Side-chain preferences of a nanobody against a carrier domain

The target is a carrier domain-containing protein from Verrucomicrobiota, and the sequence studied may represent just one of its domains. The binding site combines helical residues, among them a serine, leucines, a valine and a methionine, with loops that present phenylalanines and arginines.

Target sequence: MTTPTKGKTETVRRLILATLPEATGDNPPIFGAGAPLDSLGLVNFLADLEYRLTEELGREIVLASDRAMSQGRSPFRDVASLTDYIVELLAE

Starting nanobody sequence: QVQLVESGGGLVQPRGSLRLSCAASGFTVSGAIMSWYRQAPGKEREMVSTIVGDKGVTNYSDSVKGRFTISRDNAKNTVYLHMNSLKPEDTAVYYCNALAEDEVPWGQGTQVTVSS

Computed backbone of the complex, before any changes:
Amino acid sequence: MTTPTKGKTETVRRLILATLPEATGDNPPIFGAGAPLDSLGLVNFLADLEYRLTEELGREIVLASDRAMSQGRSPFRDVASLTDYIVELLAE
Amino acid sequence: QVQLVESGGGLVQPRGSLRLSCAASGFTVSGAIMSWYRQAPGKEREMVSTIVGDKGVTNYSDSVKGRFTISRDNAKNTVYLHMNSLKPEDTAVYYCNALAEDEVPWGQGTQVTVSS
């Protein structure tokens, strides 16, 4: 039995929220219209989050990758989208 | 609706220069992370350069630093890749990519061939 998705999802969500400068509501936006980060802010946020994920999970995680750019829709819009993307990435 | 159209590829001699263009529609290039990628035959697609933020902060892969320059014309909503000192190793299909608000569009690609 693999690690339950809910446990991994909660951990990833917690790390994302810990990295956001301003996070309120059930699904805080990250980048885009009405979101707290502009494009440079997103770059810095992703670098910081990669570091936190690597430290917590003990493996190198790259978020701004060809895979992320091949999704069609941005995984970086909001906390829910980014959580789902990272959980999928970790299941590989 | 959201589109990127590359142009400017072609055949060039070693140590030559070429300018690629990427015209964007449906979003503003200054509000996105704009990137050039390339894919050589039999290789994985790799990032070449990015430009981001209001001030146009740039980044380059090690293989192109000092030879390529990414730039942006916000009035034309267009991003450029100025390639100098071209080498046969630069032969690839070059793609423009954007991380826009909701979508991650790619251009169709433009072929750059540097003759040996």
């Amino acid at each position: 039995m693999t690690t339950p998705t809910k446990g991994k999802t909660e951990t990833v969500r917690r790390l994302i929220l810990a990295t956001l400068p301003e996070a309120t509501g059930d699904n805080p936006p990250i980048f885009g219209a009405g979101a707290p980060l502009d494009s440079l802010g997103l770059v810095n946020f992703l670098a910081d989050l990669e570091y936190r994920l690597t430290e917590e999970l003990g493996r190198e995680i790259v978020l701004a990758s060809d895979r992320a750019m091949s999704q069609g829709r941005s995984p970086f819009r909001d906390v829910a989208s980014l959580t789902d993307y990272i959980v999928e990435l970790l299941a590989e | 609706q959201v589109q990127l159209v590359e142009s400017g590829g072609g055949l060039v001699q070693p140590r030559g220069s070429l300018r690629l263009s990427c015209a964007a529609s449906g979003f503003t290039v200054s509000g996105a992370i704009m990137s050039w990628y390339r894919q050589a035959p039999g290789k994985e697609r790799e990032m070449v350069s990015t430009i981001v933020g209001d001030k146009g902060v740039t980044n380059y892969s090690d293989s192109v630093k000092g030879r390529f320059t990414i730039s942006r014309d916000n009035a034309k909503n267009t991003v450029y890749l100025h390639m100098n000192s071209l080498k046969p190793e630069d032969t690839a299909v070059y793609y423009c990519n954007a991380l826009a608000e909701d979508e991650v569009p790619w251009g169709q690609g433009t072929q750059v061939t540097v003759s040996s």

Numbering runs sequentially along each chain and follows no antibody scheme. All structures and outcomes are computed, so each verdict rests on a prediction and none on an assay. Every round mutates the best design so far, called the parent.

The first round puts asparagine in place of both Ser30 in CDR1 and Val52 in CDR2. Ser30 only grazes the target's Ser39, whereas Val52 packs against its Ser39, Leu40 and Val43. Given these mutations, the binder is predicted to bind far worse, and the parent stays. No reliable pose emerges. A polar amide probably suits the leucine and valine patch poorly, although the mutations cannot be judged separately.

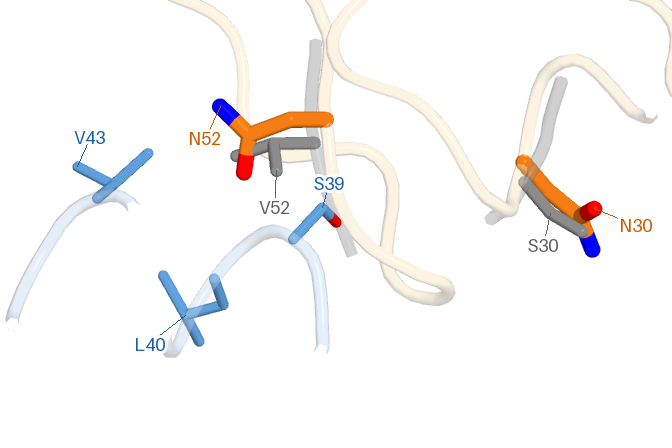
Asparagine in place of Ser30 and Val52 near the target's Ser39, Leu40 and Val43, with old side chains gray, new ones orange and target residues blue. Here and below, any dashes link polar atoms that lie close in one sampled model; the text counts only contacts that most of the models share.

Next comes tyrosine in place of Asp102 in CDR3. The aspartate shares a backbone hydrogen bond with the target's Ser74, and both packs against and forms a salt bridge with its Arg77. The mutation leaves predicted affinity about unchanged and is not adopted. Tyrosine keeps the backbone bond and the packing without the salt bridge, which suggests that the charge is dispensable.

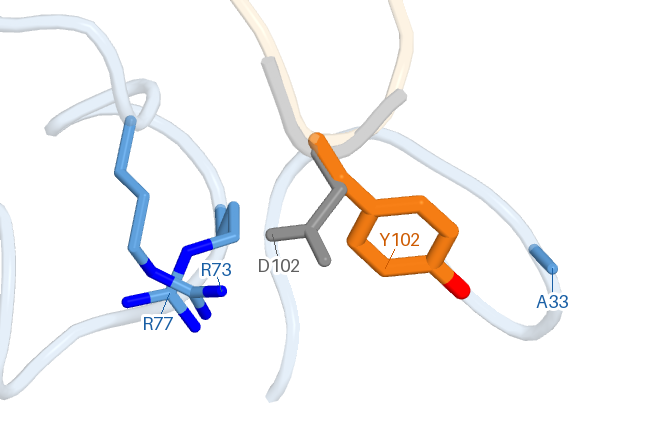
Tyrosine in place of Asp102, with the target's Ala33, Arg73 and Arg77.

The third round tests tyrosine in place of Ile33, a CDR1 residue resting on the target's Val43. Expected affinity falls far below that of the parent, which is kept. The variant cannot be placed with confidence, perhaps because a rigid ring is too bulky to lie against this helix.

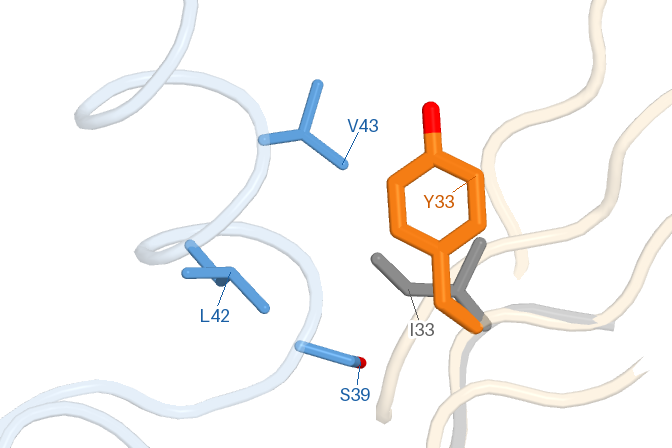
Tyrosine in place of Ile33, laid onto the parent's pose beside the target's Ser39, Leu42 and Val43.

In CDR3, phenylalanine is tried in place of Leu99, which packs on the target's Met69 and Phe76. For this variant, modelled binding deteriorates, so leucine stays. The ring keeps both partners and reaches the target's Ala68, and the binder's Tyr37 gains Met69, but its Arg45 loses a salt bridge to the target's Asp66. The extra bulk may shift how the nanobody sits.

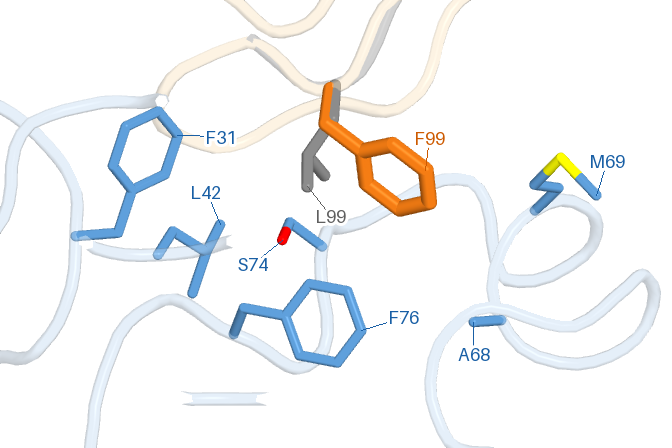
Phenylalanine in place of Leu99, among target residues including Ala68, Met69 and Phe76.

The following round sets tyrosine in place of Ala100, a CDR3 residue that scarcely meets the target's Phe31 and Ser74. This binder is predicted to be on a par with the parent, which remains. The tyrosine only brushes Phe31. Elsewhere, packing is gained on the target's Asp66 and Phe31, while backbone hydrogen bonds to its Ser39 and Gly72 and packing on its Ala33 are lost, changes that may roughly cancel.

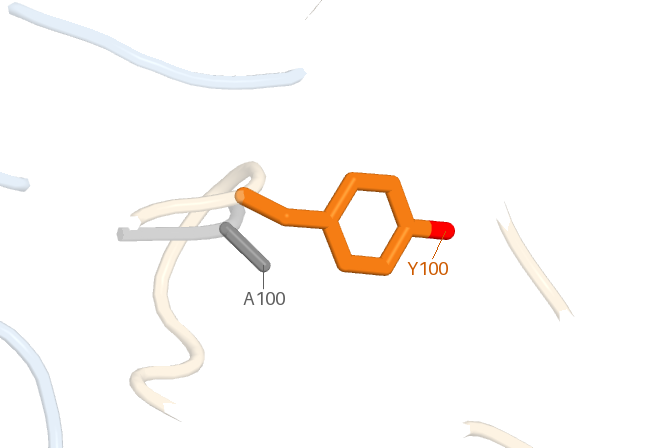
Tyrosine in place of Ala100, with no target residue near enough to draw.

Round six introduces asparagine in place of Glu103, which lies in CDR3 at the fringe of the target's Gly72, Arg73 and Ser74. With this mutation the nanobody is expected to bind worse, and glutamate is retained. The modelled pose is uncertain. Such light contacts explain little, though a negative charge near Arg73 may be useful.

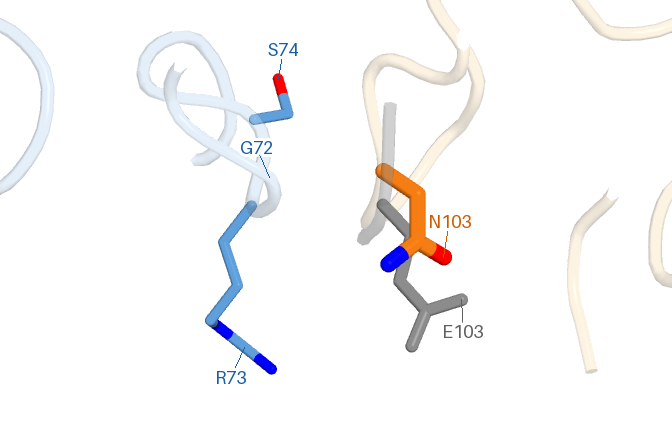
Asparagine in place of Glu103, beside the target's Gly72, Arg73 and Ser74.

Arginine is then tried in place of Leu99, the binder residue lying against the target's Met69 and Phe76. The predicted effect is a large drop in affinity, and the parent is unchanged. No dependable pose is found. Burying a long, charged side chain among hydrophobic ones is presumably costly.

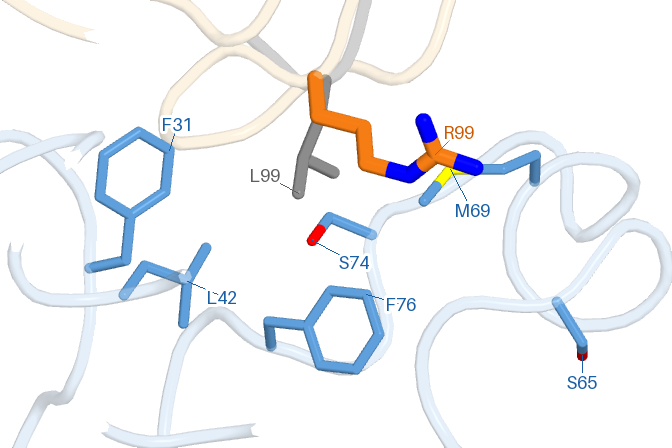
Arginine in place of Leu99, laid onto the parent's pose near the target's Phe31, Met69 and Phe76.

Round eight places isoleucine in place of Glu101 in CDR3. The glutamate packs on the target's Gly32 and Ala33 and hydrogen bonds to the backbone of the latter. Computed affinity decreases relative to the parent, so the mutation is dropped. The pose is too uncertain to interpret, but a branched, nonpolar side chain may fit awkwardly against this stretch of backbone.

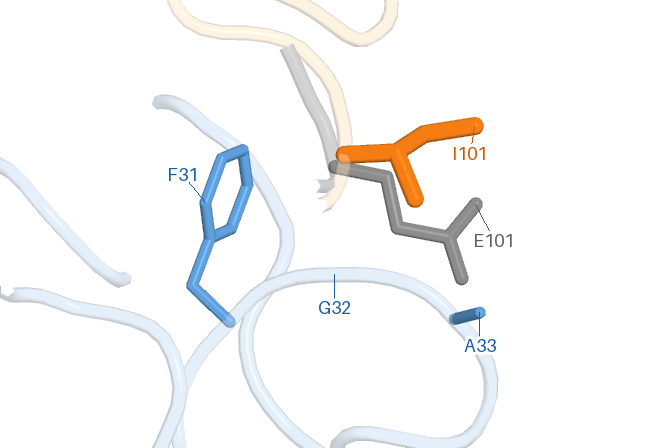
Isoleucine in place of Glu101, with the target's Phe31, Gly32 and Ala33.

The ninth round puts valine in place of Leu99, again at the contact with the target's Met69 and Phe76. Predicted binding improves, and this variant becomes the parent. Valine packs on Phe76 but, in this model, no longer on Met69. Taken with the phenylalanine and arginine results, this suggests a tight hydrophobic space where a smaller side chain lets the partners settle more comfortably.

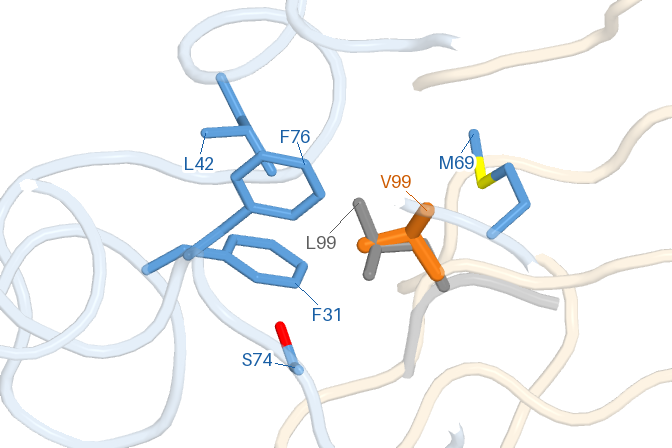
Valine in place of Leu99, among target residues including Phe31, Met69 and Phe76.

Round ten pairs phenylalanine in place of Ala32 with arginine in place of Ile33, both in CDR1. The alanine makes only glancing contact with the target's Ser39, while the isoleucine now packs on its Leu42 and Val43. The binder is expected to be far looser than the parent, and neither mutation is kept. It finds no convincing pose. Crowding by the ring, a charge on the hydrophobic patch, or both could be responsible.

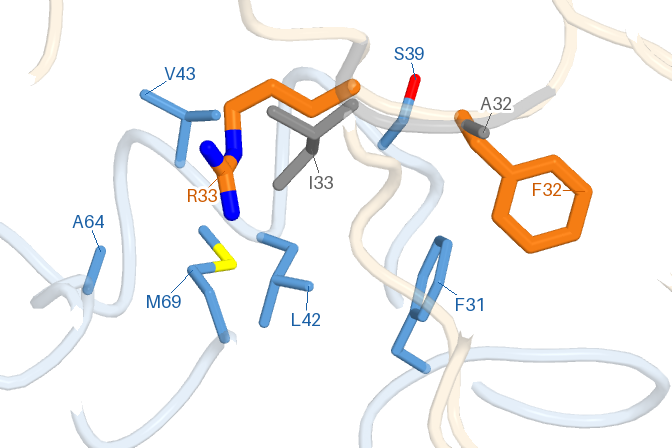
Phenylalanine in place of Ala32 and arginine in place of Ile33, laid onto the parent's pose near the target's Ser39, Leu42 and Val43.

Another pair follows, methionine in place of Ile33 and leucine in place of Val104 in CDR3. In the parent, Ile33 touches the target's Leu42 and Val43, and Val104 its Ser74. Given both mutations, the nanobody is predicted to bind better, and both are carried forward. Met33 holds Val43, while Leu104 spreads across the target's Met69, Gln71, Arg73 and Ser74. The binder's Ala32 gains a backbone hydrogen bond to Ser39 and its Tyr37 packs on Ser65 and Asp66, although its Glu101 loses the bond to Ala33. Leucine's longer reach and methionine's flexibility may each help, but neither is tested alone.

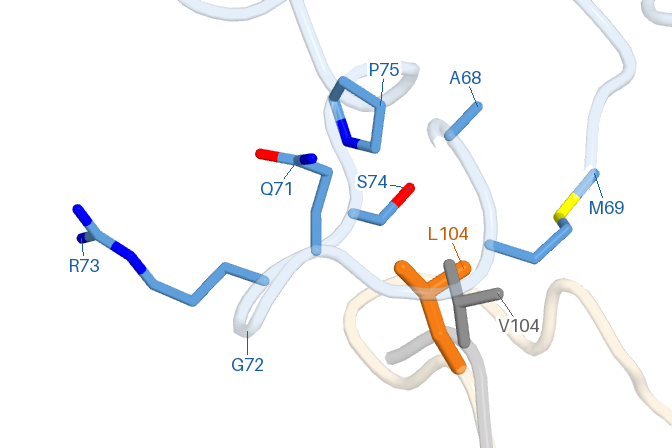
Leucine in place of Val104, against target residues including Met69, Gln71, Arg73 and Ser74.

Round twelve combines methionine in place of Gly53 in CDR2 with aspartate in place of Asn97 in CDR3. The glycine's backbone hydrogen bonds to the target's Ser39, and the asparagine packs on its Met69. Together the mutations lower predicted affinity sharply and are discarded. The complex cannot be modelled confidently. A long side chain may crowd Ser39, and a charge may be unwelcome beside Met69.

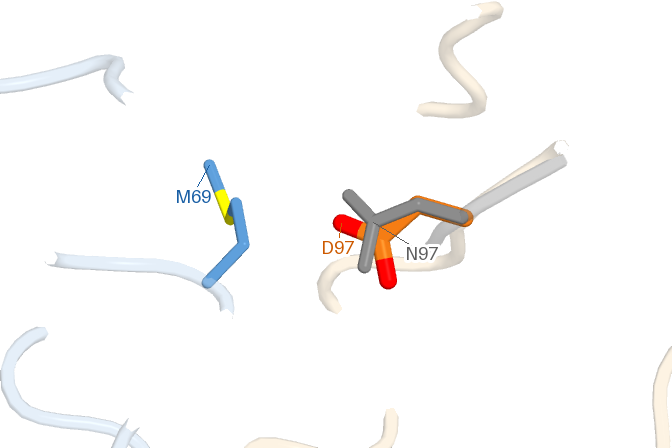
Aspartate in place of Asn97, laid onto the parent's pose next to the target's Met69.

The next mutation is glycine in place of Glu101, which in this parent packs on the target's Gly32 and Ala33. Expected affinity rises, making this variant the new parent. Glycine barely reaches the target's Phe31, Gly32 and Ser74, and the binder's Asp102 loses its salt bridge to Arg77, so the contacts do not explain the gain. Since isoleucine fares worse here, CDR3 may benefit from less bulk or a freer backbone.

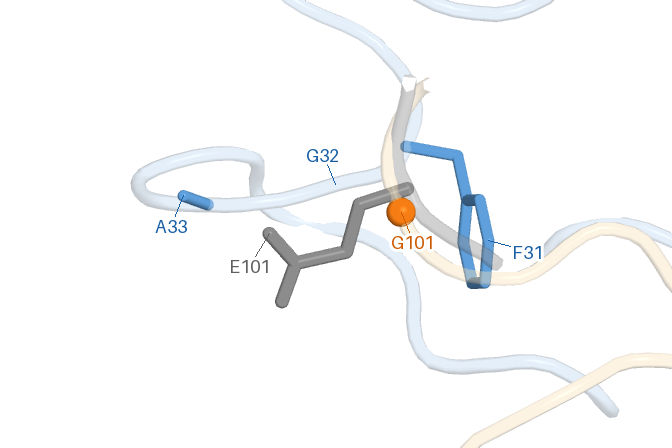
Glycine in place of Glu101, near the target's Phe31, Gly32 and Ala33.

Round fourteen tries tyrosine in place of Gly31, a CDR1 residue on the margin of the target's Phe31 and Ser39. Computed binding deteriorates greatly, and glycine stays. The tyrosine merely skims Phe31, so the contacts offer no clear cause. The loop may need a backbone shape that glycine adopts more easily.

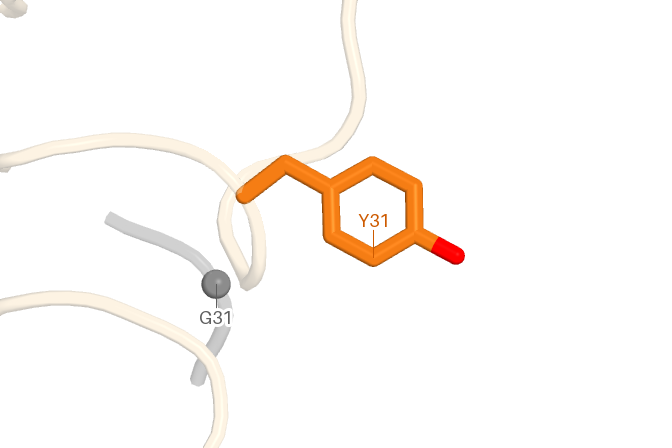
Tyrosine in place of Gly31, with no target residue close enough to be shown.

Within CDR3, valine in place of Asn97 is then combined with leucine in place of Val99. Asn97 rests on the target's Met69, and Val99 now packs on its Phe31, Met69 and Phe76. This binder is predicted to be much looser than the parent and is set aside. Val97 still touches Met69, while Leu99 keeps only the phenylalanines. The binder's Met33 moves from Val43 to Met69, and its Arg45 gains a hydrogen bond to the target's Ser70. This rearrangement fits the earlier preference for valine at position 99, though Val97 may share the blame.

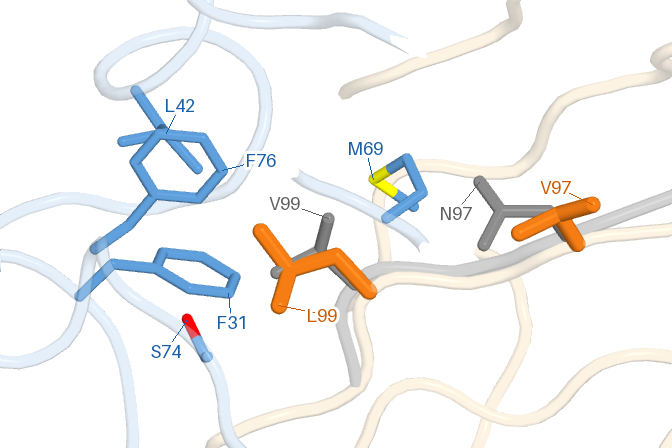
Valine in place of Asn97 and leucine in place of Val99, with target residues including Phe31, Met69 and Phe76.

Round sixteen alters CDR2, with valine in place of Gly53 and proline in place of Val57. Gly53 bonds through its backbone to the target's Ser39, and Val57 packs on its Leu40. So altered, the nanobody is expected to bind far worse, and the parent stands. Both new residues pack on Leu40, and the binder's Val99 gains Leu42, but positions 53 and 32 lose their backbone bonds to Ser39. Either mutation could distort the loop, and the added packing apparently fails to compensate.

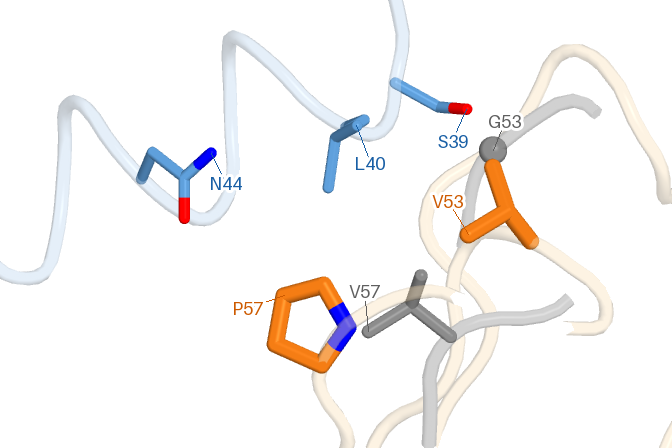
Valine in place of Gly53 and proline in place of Val57, beside the target's Ser39, Leu40 and Asn44.

Serine is then tested alone in place of Gly53, at the same hydrogen bond to the target's Ser39. It lowers predicted affinity, and glycine is kept. Ser53 preserves its own backbone bond, but the one from the binder's Ala32 to Ser39 disappears. Even a small side chain seems to disturb the close approach of CDR1 and CDR2 to this serine.

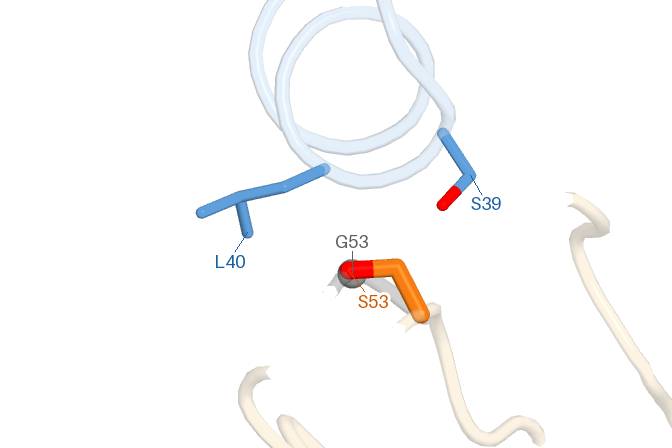
Serine in place of Gly53, with the target's Ser39 and Leu40.

The best design overall is the parent established in round thirteen, carrying methionine in place of Ile33, valine in place of Leu99, glycine in place of Glu101 and leucine in place of Val104. It is predicted to bind far better than the starting nanobody, with a confidently modelled interface.

Final nanobody sequence: QVQLVESGGGLVQPRGSLRLSCAASGFTVSGAMMSWYRQAPGKEREMVSTIVGDKGVTNYSDSVKGRFTISRDNAKNTVYLHMNSLKPEDTAVYYCNAVAGDELPWGQGTQVTVSS

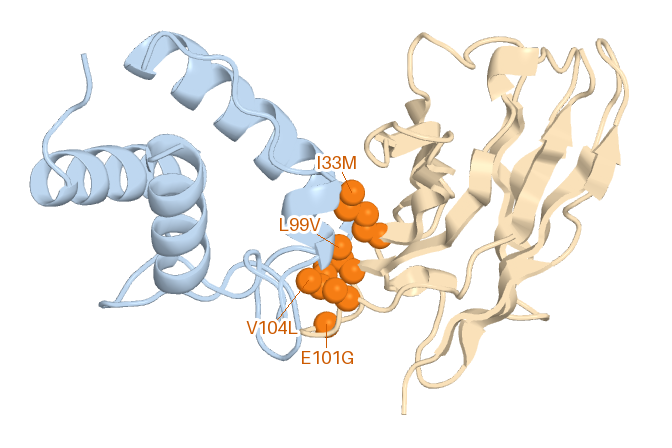
The whole final complex, with the target pale blue, the binder pale orange and side chains that differ from the start as orange spheres.

The predictions favor a close, largely aliphatic fit to two patches of this target. At its Ser39, Leu40 and Val43, they favor backbone hydrogen bonds from the binder's Ala32 and Gly53, with nonpolar packing from Met33, Val52 and Val57. Around the target's Met69 and Phe76, they favor a small hydrophobic residue at binder position 99, flanked by Asn97, Leu104 and the framework's Tyr37 and Trp106. The binder's Arg45 pairs with the target's Asp66, and its Asp102 bonds to the backbone of Ser74 and pairs with Arg73, although position 102 also accepts tyrosine in the starting design. Glycine is preferred at positions 31, 53 and 101, and glutamate over asparagine at 103. The predictions argue against aromatic rings at 31, 33 and 99, against charged or polar replacements on the hydrophobic patches, and against extra packing that costs the hydrogen bonds to Ser39.